Designing a minibinder against a cyclic nucleotide-binding domain-containing protein

The target is a cyclic nucleotide-binding domain-containing protein from Actinomycetes.

Target sequence: MAEILDSLDPQDAKRVLAAGTRLTLPQGWSPIGEGTPADKAYLILEGEVSVRRHGEEVARLGAGNVVGESAIVNHTLRSASVVSLTPLKVVHFTSEQLERLADDVPAFGEALRSAAAERIEG

Starting binder sequence: GLSFEENAEKHLKERGMDKMFEHAKEFGRENPGIADAYADELNDASDEQALMLLQYIVAFYVSEKEIEELLDAGEVTEAEAERMMREARQR

Predicted starting complex, target first:
């Protein structure tokens, strides 16, 4: 599973990390629900999440990955839910912050769209 | 959506959890940017999940003695206080 942050040069990675708000979230937190509107995304700094469709785990994602981006990039409802398996440290992005960042850091925008397309077709 | 303090009022103060509300309010005043981001989380949460997140935030802000005071005041159950103690020790 590609880690989007690792695919960026250091300058672009720094801009991504600075664009949102660092939060901690408890284990068992479900920040993203399948079928809900897209209003936020998270870059995972520490911890791991379970990605689920129709109640079935389809992936686990750890540090360096972004979750919640697909619905924002594609302007659709959430295609999966996300539940933290551990306490998380994240960068929290509003949809506006993420969209602005994708435009301002084109490599990040392309990586997000590539990751979103791969997950939908998988 | 509600601000962080408005969420704390709805989920804590309106339910009689006055001590926990004051701790959450102090957290928000000392950490306004972070509080805004947490408000986004709270606004998307069920009532049950919102209470859990507020307890989590307070557990990272207050001392273990203050968690004991919340328990003694009846604002948290024994199970909730134990979880908050565990979370406080992990910080």
């Amino acid at each position: 599973m590609a880690e989007i942050l690792d695919s960026l040069d250091p300058q672009d990675a720094k801009r991504v990390l600075a664009a949102g708000t660092r939060l901690t979230l408890p284990q068992g937190w479900s920040p993203i629900g399948e079928g809900t509107p897209a209003d936020k995304a998270y870059l995972i700094l520490e911890g791991e999440v379970s990605v689920r469709r129709h109640g079935e785990e389809v992936a686990r994602l750890g540090a360096g990955n972004v979750v919640g981006e697909s619905a924002i990039v594609n302007h659709t409802l959430r295609s999966a839910s996300v539940v933290s398996l551990t306490p998380l440290k994240v960068v929290h992005f509003t949809s506006e912050q993420l969209e602005r960042l994708a435009d301002d850091v084109p490599a990040f925008g392309e990586a997000l769209r590539s990751a979103a397309a791969e997950r939908i077709e998988g | 959506g509600l601000s962080f303090e408005e969420n704390a009022e709805k989920h804590l103060k309106e339910r009689g959890m006055d001590k926990m509300f004051e701790h959450a309010k102090e957290f928000g005043r000392e950490n306004p940017g972070i509080a805004d981001a947490y408000a986004d989380e709270l606004n998307d949460a069920s009532d049950e999940q919102a209470l859990m997140l507020l307890q989590y935030i307070v557990a990272f802000y207050v001392s273990e003695k203050e968690i004991e005071e919340l328990l003694d005041a009846g604002e948290v159950t024994e199970a909730e206080a134990e979880r908050m103690m565990r979370e406080a020790r992990q910080r």

All structures and outcomes described here are computed predictions, plausible but not verified by measurement.

Mutant 1. Y38Q ranks far lower than the starting design, which remains the baseline. Y38, on binder helix 3, rests against target L23 and hydrogen-bonds to target T24, including its backbone. With glutamine in its place, the binder cannot be reliably positioned on the target. Glutamine can also form hydrogen bonds, so the likely loss is the rigid ring, which covers the leucine while holding a hydroxyl out to the target's strand.

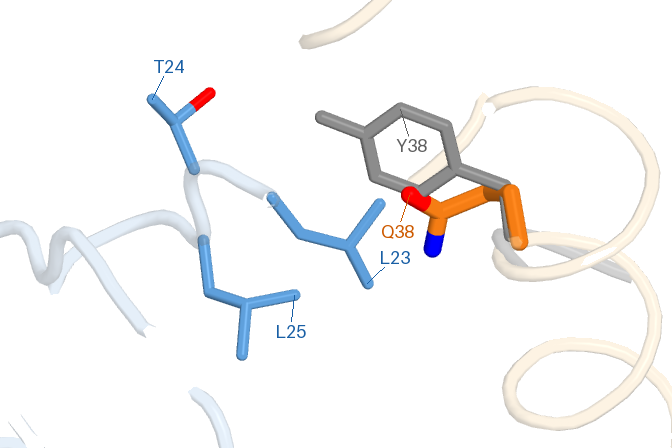
Y38Q laid onto the baseline pose near target L23, T24 and L25, with the old side chain in gray, the new one in orange and target residues in blue. Throughout, dashed lines are the polar contacts of just the one model drawn; the discussion ignores those that don't recur across predictions.

Mutant 2. Q49E+Y56Q ranks about level with the baseline and is not kept. Both positions lie on binder helix 4. E49 leans on target W29 just as Q49 does, and Q56 preserves the tyrosine's hydrogen bond to target T24 and its packing along T24, L25 and P26. Binder M52 replaces L53 against target P26, and binder F60 reaches T24. Position 56 apparently can do its basic job without an aromatic ring.

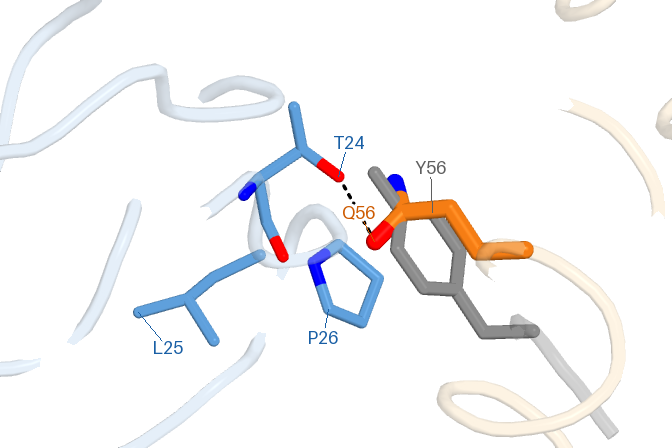
Y56Q beside target T24, L25 and P26.

Mutant 3. E41R+Y56H is predicted to bind far worse. No dependable bound structure emerges, so only the old contacts can be read. E41, on binder helix 3, forms a salt bridge with target K40 and hydrogen-bonds to target W29 and Y42. Arginine would put a positive charge beside that lysine and remove a hydrogen-bond acceptor. Position 56, facing target T24, changes too, and this mutant alone cannot separate the edits.

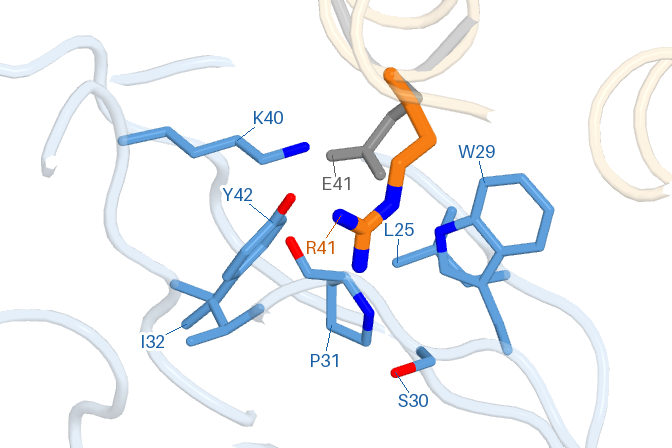
E41R laid onto the baseline pose, among target L25, W29, S30, P31, I32, K40 and Y42.

Mutant 4. Y56H alone ranks higher and becomes the baseline. Histidine retains the tyrosine's contacts with target T24, L25 and P26 and adds a hydrogen bond to the T24 backbone. Binder M52 and F60 also settle against P26 and T24, respectively, but they do so in mutant 2 without benefit, so the backbone bond is the likelier source of the gain. The result also points to E41R as the damaging edit in mutant 3.

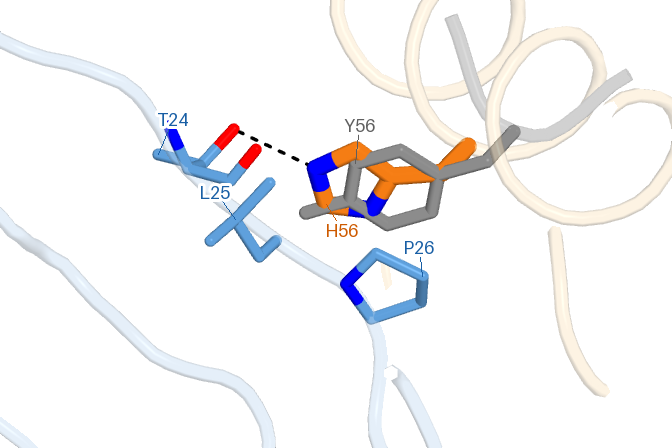
Y56H with target T24, L25 and P26.

Mutant 5. With I34T+L53F, the design ranks lower. At position 34, on binder helix 3, isoleucine and threonine alike only graze target T21, R22 and L23. On helix 4, F53 keeps the leucine's contacts with target P26 and W29 and extends to L25, which binder E41 now meets as well. The added contacts do not explain the drop, and this pair alone does not show which edit causes it.

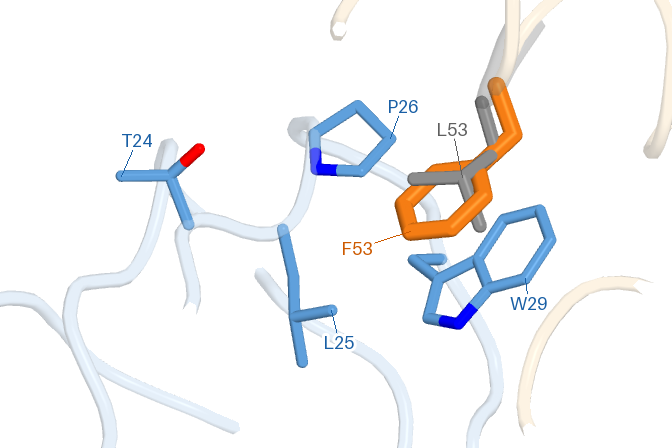
L53F near target T24, L25, P26 and W29.

Mutant 6. L53W is predicted to bind far worse than the baseline. Binder L53 nestles against the rings of target P26 and W29, whereas the tryptophan mutant yields no trustworthy placement. A plausible reading is that the large, rigid indole cannot fit where leucine does without disturbing the way helix 4 lies on the target.

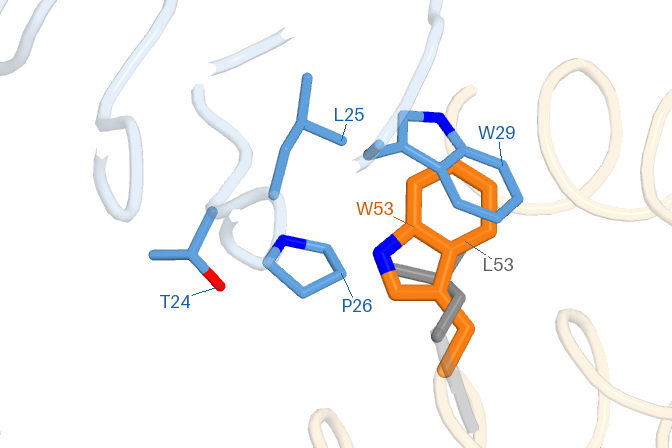
L53W alongside target T24, L25, P26 and W29.

Mutant 7. L53N ranks far lower. Asparagine still meets target W29 but loses P26, and a new hydrogen bond from binder H56 to the backbone of target L25 does not compensate. Asparagine is only somewhat smaller than leucine but much more polar, which suggests that these target rings need a nonpolar partner as well as one of suitable size.

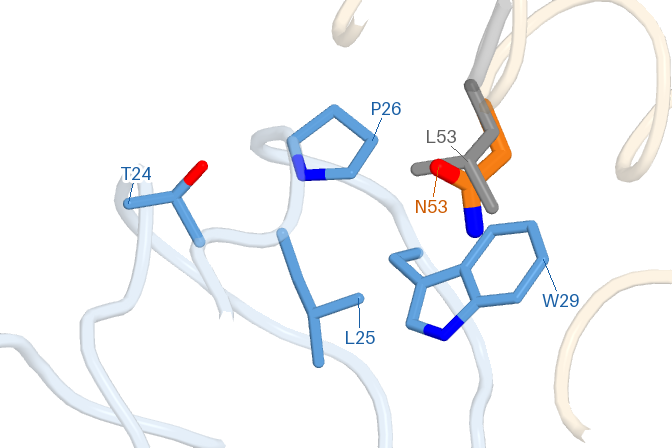
L53N with target T24, L25, P26 and W29.

Mutant 8. E41D+H56Y is predicted to bind worse. The shorter D41 holds on to the salt bridge with target K40 and the hydrogen bond to Y42, but now only rests against W29 instead of hydrogen-bonding to it. Y56 gives up the bond to the target T24 backbone. Binder Y38 loses part of its bonding to T24, while binder Q49 gains a bond to the target S30 backbone. Undoing Y56H could account for the decline by itself, so the effect of aspartate remains open.

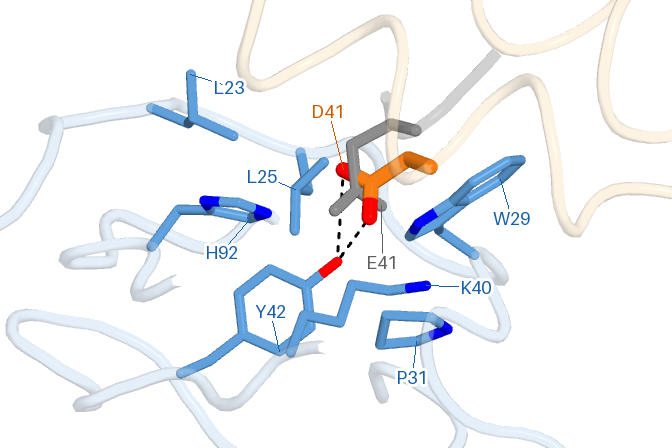
E41D among target L23, L25, W29, P31, K40, Y42 and H92.

Mutant 9. The pair A37V+H56L ranks lower than the baseline. On binder helix 3, V37 adds target H92 to the alanine's contacts with T21 and L23. L56 still lies along target T24, L25 and P26, but its side chain cannot hydrogen-bond. Binder Y38 also loses some bonding to T24, and binder M52 leaves target W29. The weakened polar network around T24 is a reasonable suspect, although neither edit is isolated.

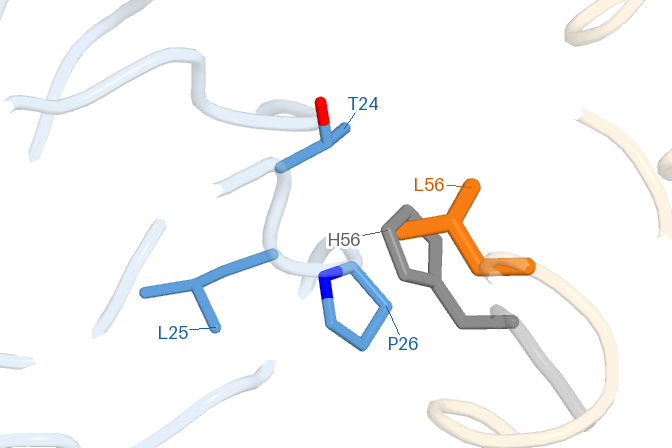
H56L beside target T24, L25 and P26.

Mutant 10. Q49I is predicted to bind worse. In the baseline, binder Q49 lies against target W29 and hydrogen-bonds to the backbone of G28 in the same loop. Isoleucine keeps only the W29 contact. Nearby, binder A45 parts from W29 as E41 moves against it, and binder M52 parts from target P26. Since glutamate is tolerated in mutant 2, position 49 seems to suit a long side chain with a polar tip.

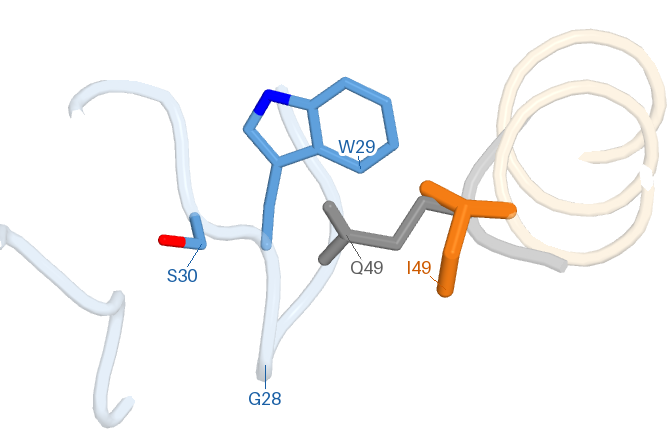
Q49I near target G28, W29 and S30.

Mutant 11. With Y38I, the binder ranks far lower. Isoleucine maintains the packing against target L23 but makes none of the tyrosine's hydrogen bonds to T24. Together with mutant 1, this suggests that neither polarity nor hydrophobicity is enough here. Tyrosine supplies both, with the reach to connect neighboring residues of the target strand.

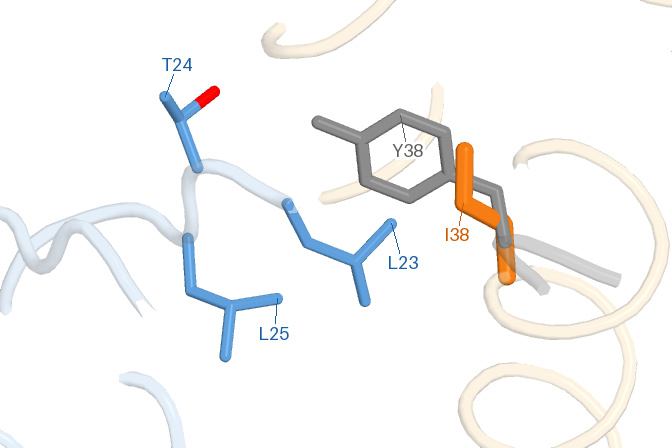
Y38I with target L23, T24 and L25.

Mutant 12. A37L ranks lower. Leucine keeps the alanine's contact with target T21 but trades L23 for H92, and binder E41 no longer packs against target Y42. Helix 3 probably passes close to the target's strands here, so extra bulk would disturb the fit of E41, one helical turn away.

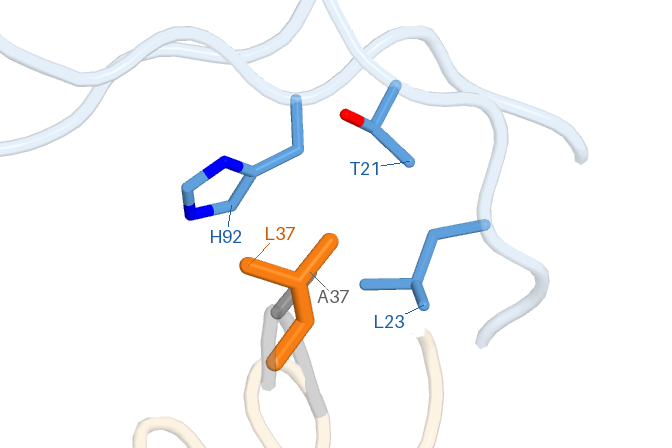
A37L among target T21, L23 and H92.

Mutant 13. L53F on its own is predicted to bind far worse. As in mutant 5, phenylalanine touches target L25 in addition to P26 and W29, and binder E41 gains L25. The contacts give no clear reason for the loss, though a flat ring may fit less comfortably than leucine. The milder decline in mutant 5 suggests that L53F does the harm there and I34T partly offsets it.

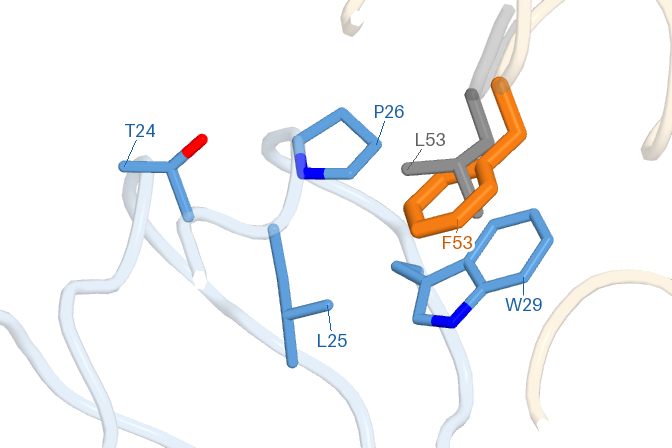
L53F beside target T24, L25, P26 and W29.

Mutant 14. F60Q is predicted to bind better and joins Y56H in the baseline. F60, on binder helix 4, sits against target T24, whereas glutamine only brushes it. No new contact accounts for the improvement. One possibility is that a polar side chain suits this edge of the interface, next to a threonine, better than a large hydrophobic ring does.

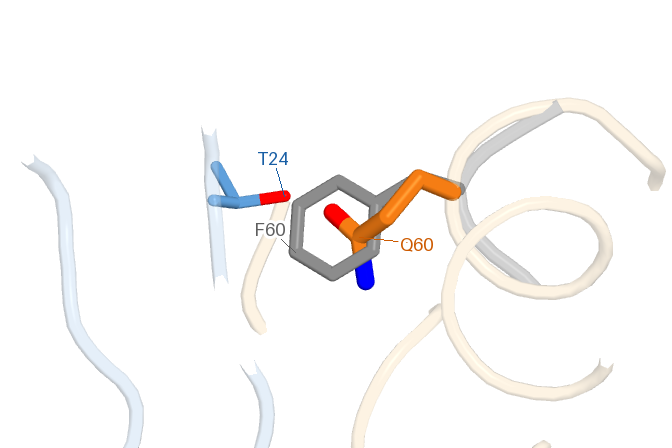
F60Q next to target T24.

Mutant 15. E87D ranks far lower. E87, on binder helix 6, makes only glancing contact with target P26, and aspartate has no consistent contact at all. The binder shifts on the target, with its M52 losing target P26 and its H56 losing target L25. So slight an original contact hardly explains so large an effect, and the longer glutamate may instead help indirectly to keep the binder seated.

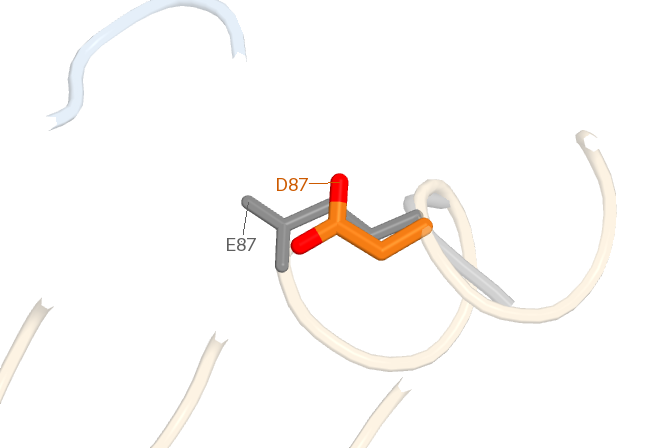
E87D with the baseline binder laid onto the new pose and no target residue near enough to draw.

Mutant 16. I34E+D44P ranks higher, and both edits pass into the baseline. E34 packs against target L23, which isoleucine only skims. In the binder loop after helix 3, D44 forms a salt bridge with target K40 but also sits near the like charge of target D39. Proline gives up both interactions and scarcely reaches K40, and binder M52 loses target P26. Closer packing, relief of repulsion or a stiffer loop could each contribute, and neither edit can be credited alone.

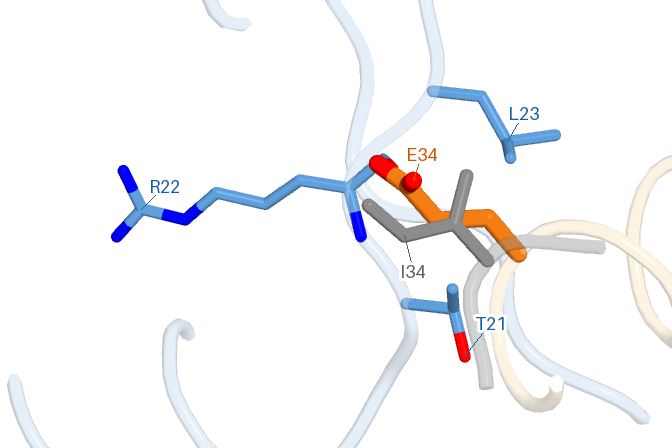
I34E near target T21, R22 and L23.

Mutant 17. L53A is predicted to bind worse, so the baseline keeps its leucine. Alanine still touches target W29 but falls short of P26, which binder M52 now contacts. The penalty is milder than with asparagine, phenylalanine alone or tryptophan, although those are judged against an earlier baseline. Underfilling this spot may cost less than making it polar or crowding it.

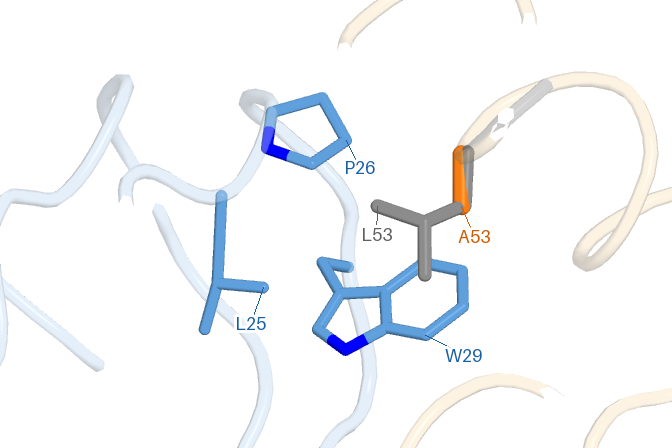
L53A with target L25, P26 and W29.

The best design overall is mutant 16, which carries I34E+D44P+Y56H+F60Q. It is predicted to bind far better than the starting design, and its interface is modelled with confidence.

Final binder sequence: GLSFEENAEKHLKERGMDKMFEHAKEFGRENPGEADAYADELNPASDEQALMLLQHIVAQYVSEKEIEELLDAGEVTEAEAERMMREARQR

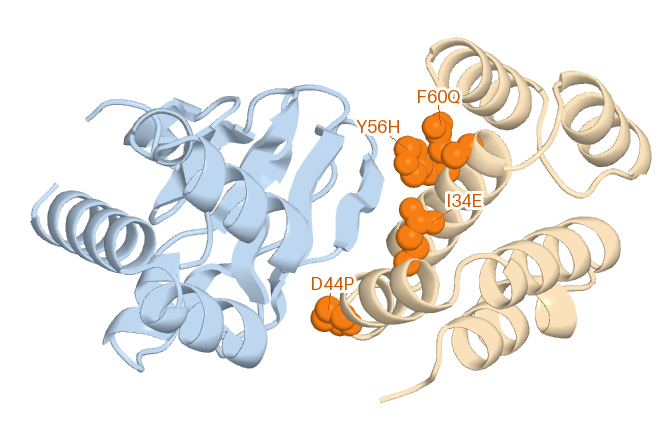
The whole final complex, with the target in pale blue, the binder in pale orange and the side chains that differ from the start as orange spheres.

The predictions favor a binder whose helices 3 and 4 cover the target's strand and loop from T21 to W29, along with nearby K40, Y42 and H92. Hydrogen bonding to target T24, backbone included, appears central, and it is best supplied by tyrosine at binder position 38 and histidine at 56. Position 41 favors glutamate, which pairs with target K40 and hydrogen-bonds to W29 and Y42. Position 53 favors the medium-sized, aliphatic leucine against target P26 and W29, with binder M52 also resting on W29. A small alanine suits position 37, and a long polar side chain suits 49.

Around that core, the predictions favor glutamine over phenylalanine at binder position 60, glutamate at 34 together with proline at 44, and glutamate over aspartate at 87. They argue against replacing Y38, against aromatic, polar or very small side chains at 53, against bulk at 37 and isoleucine at 49, and probably against a positive charge at 41 or a purely nonpolar side chain at 56. On this target, well-placed hydrogen bonds and side chains of fitting size appear to matter more than added hydrophobic contact.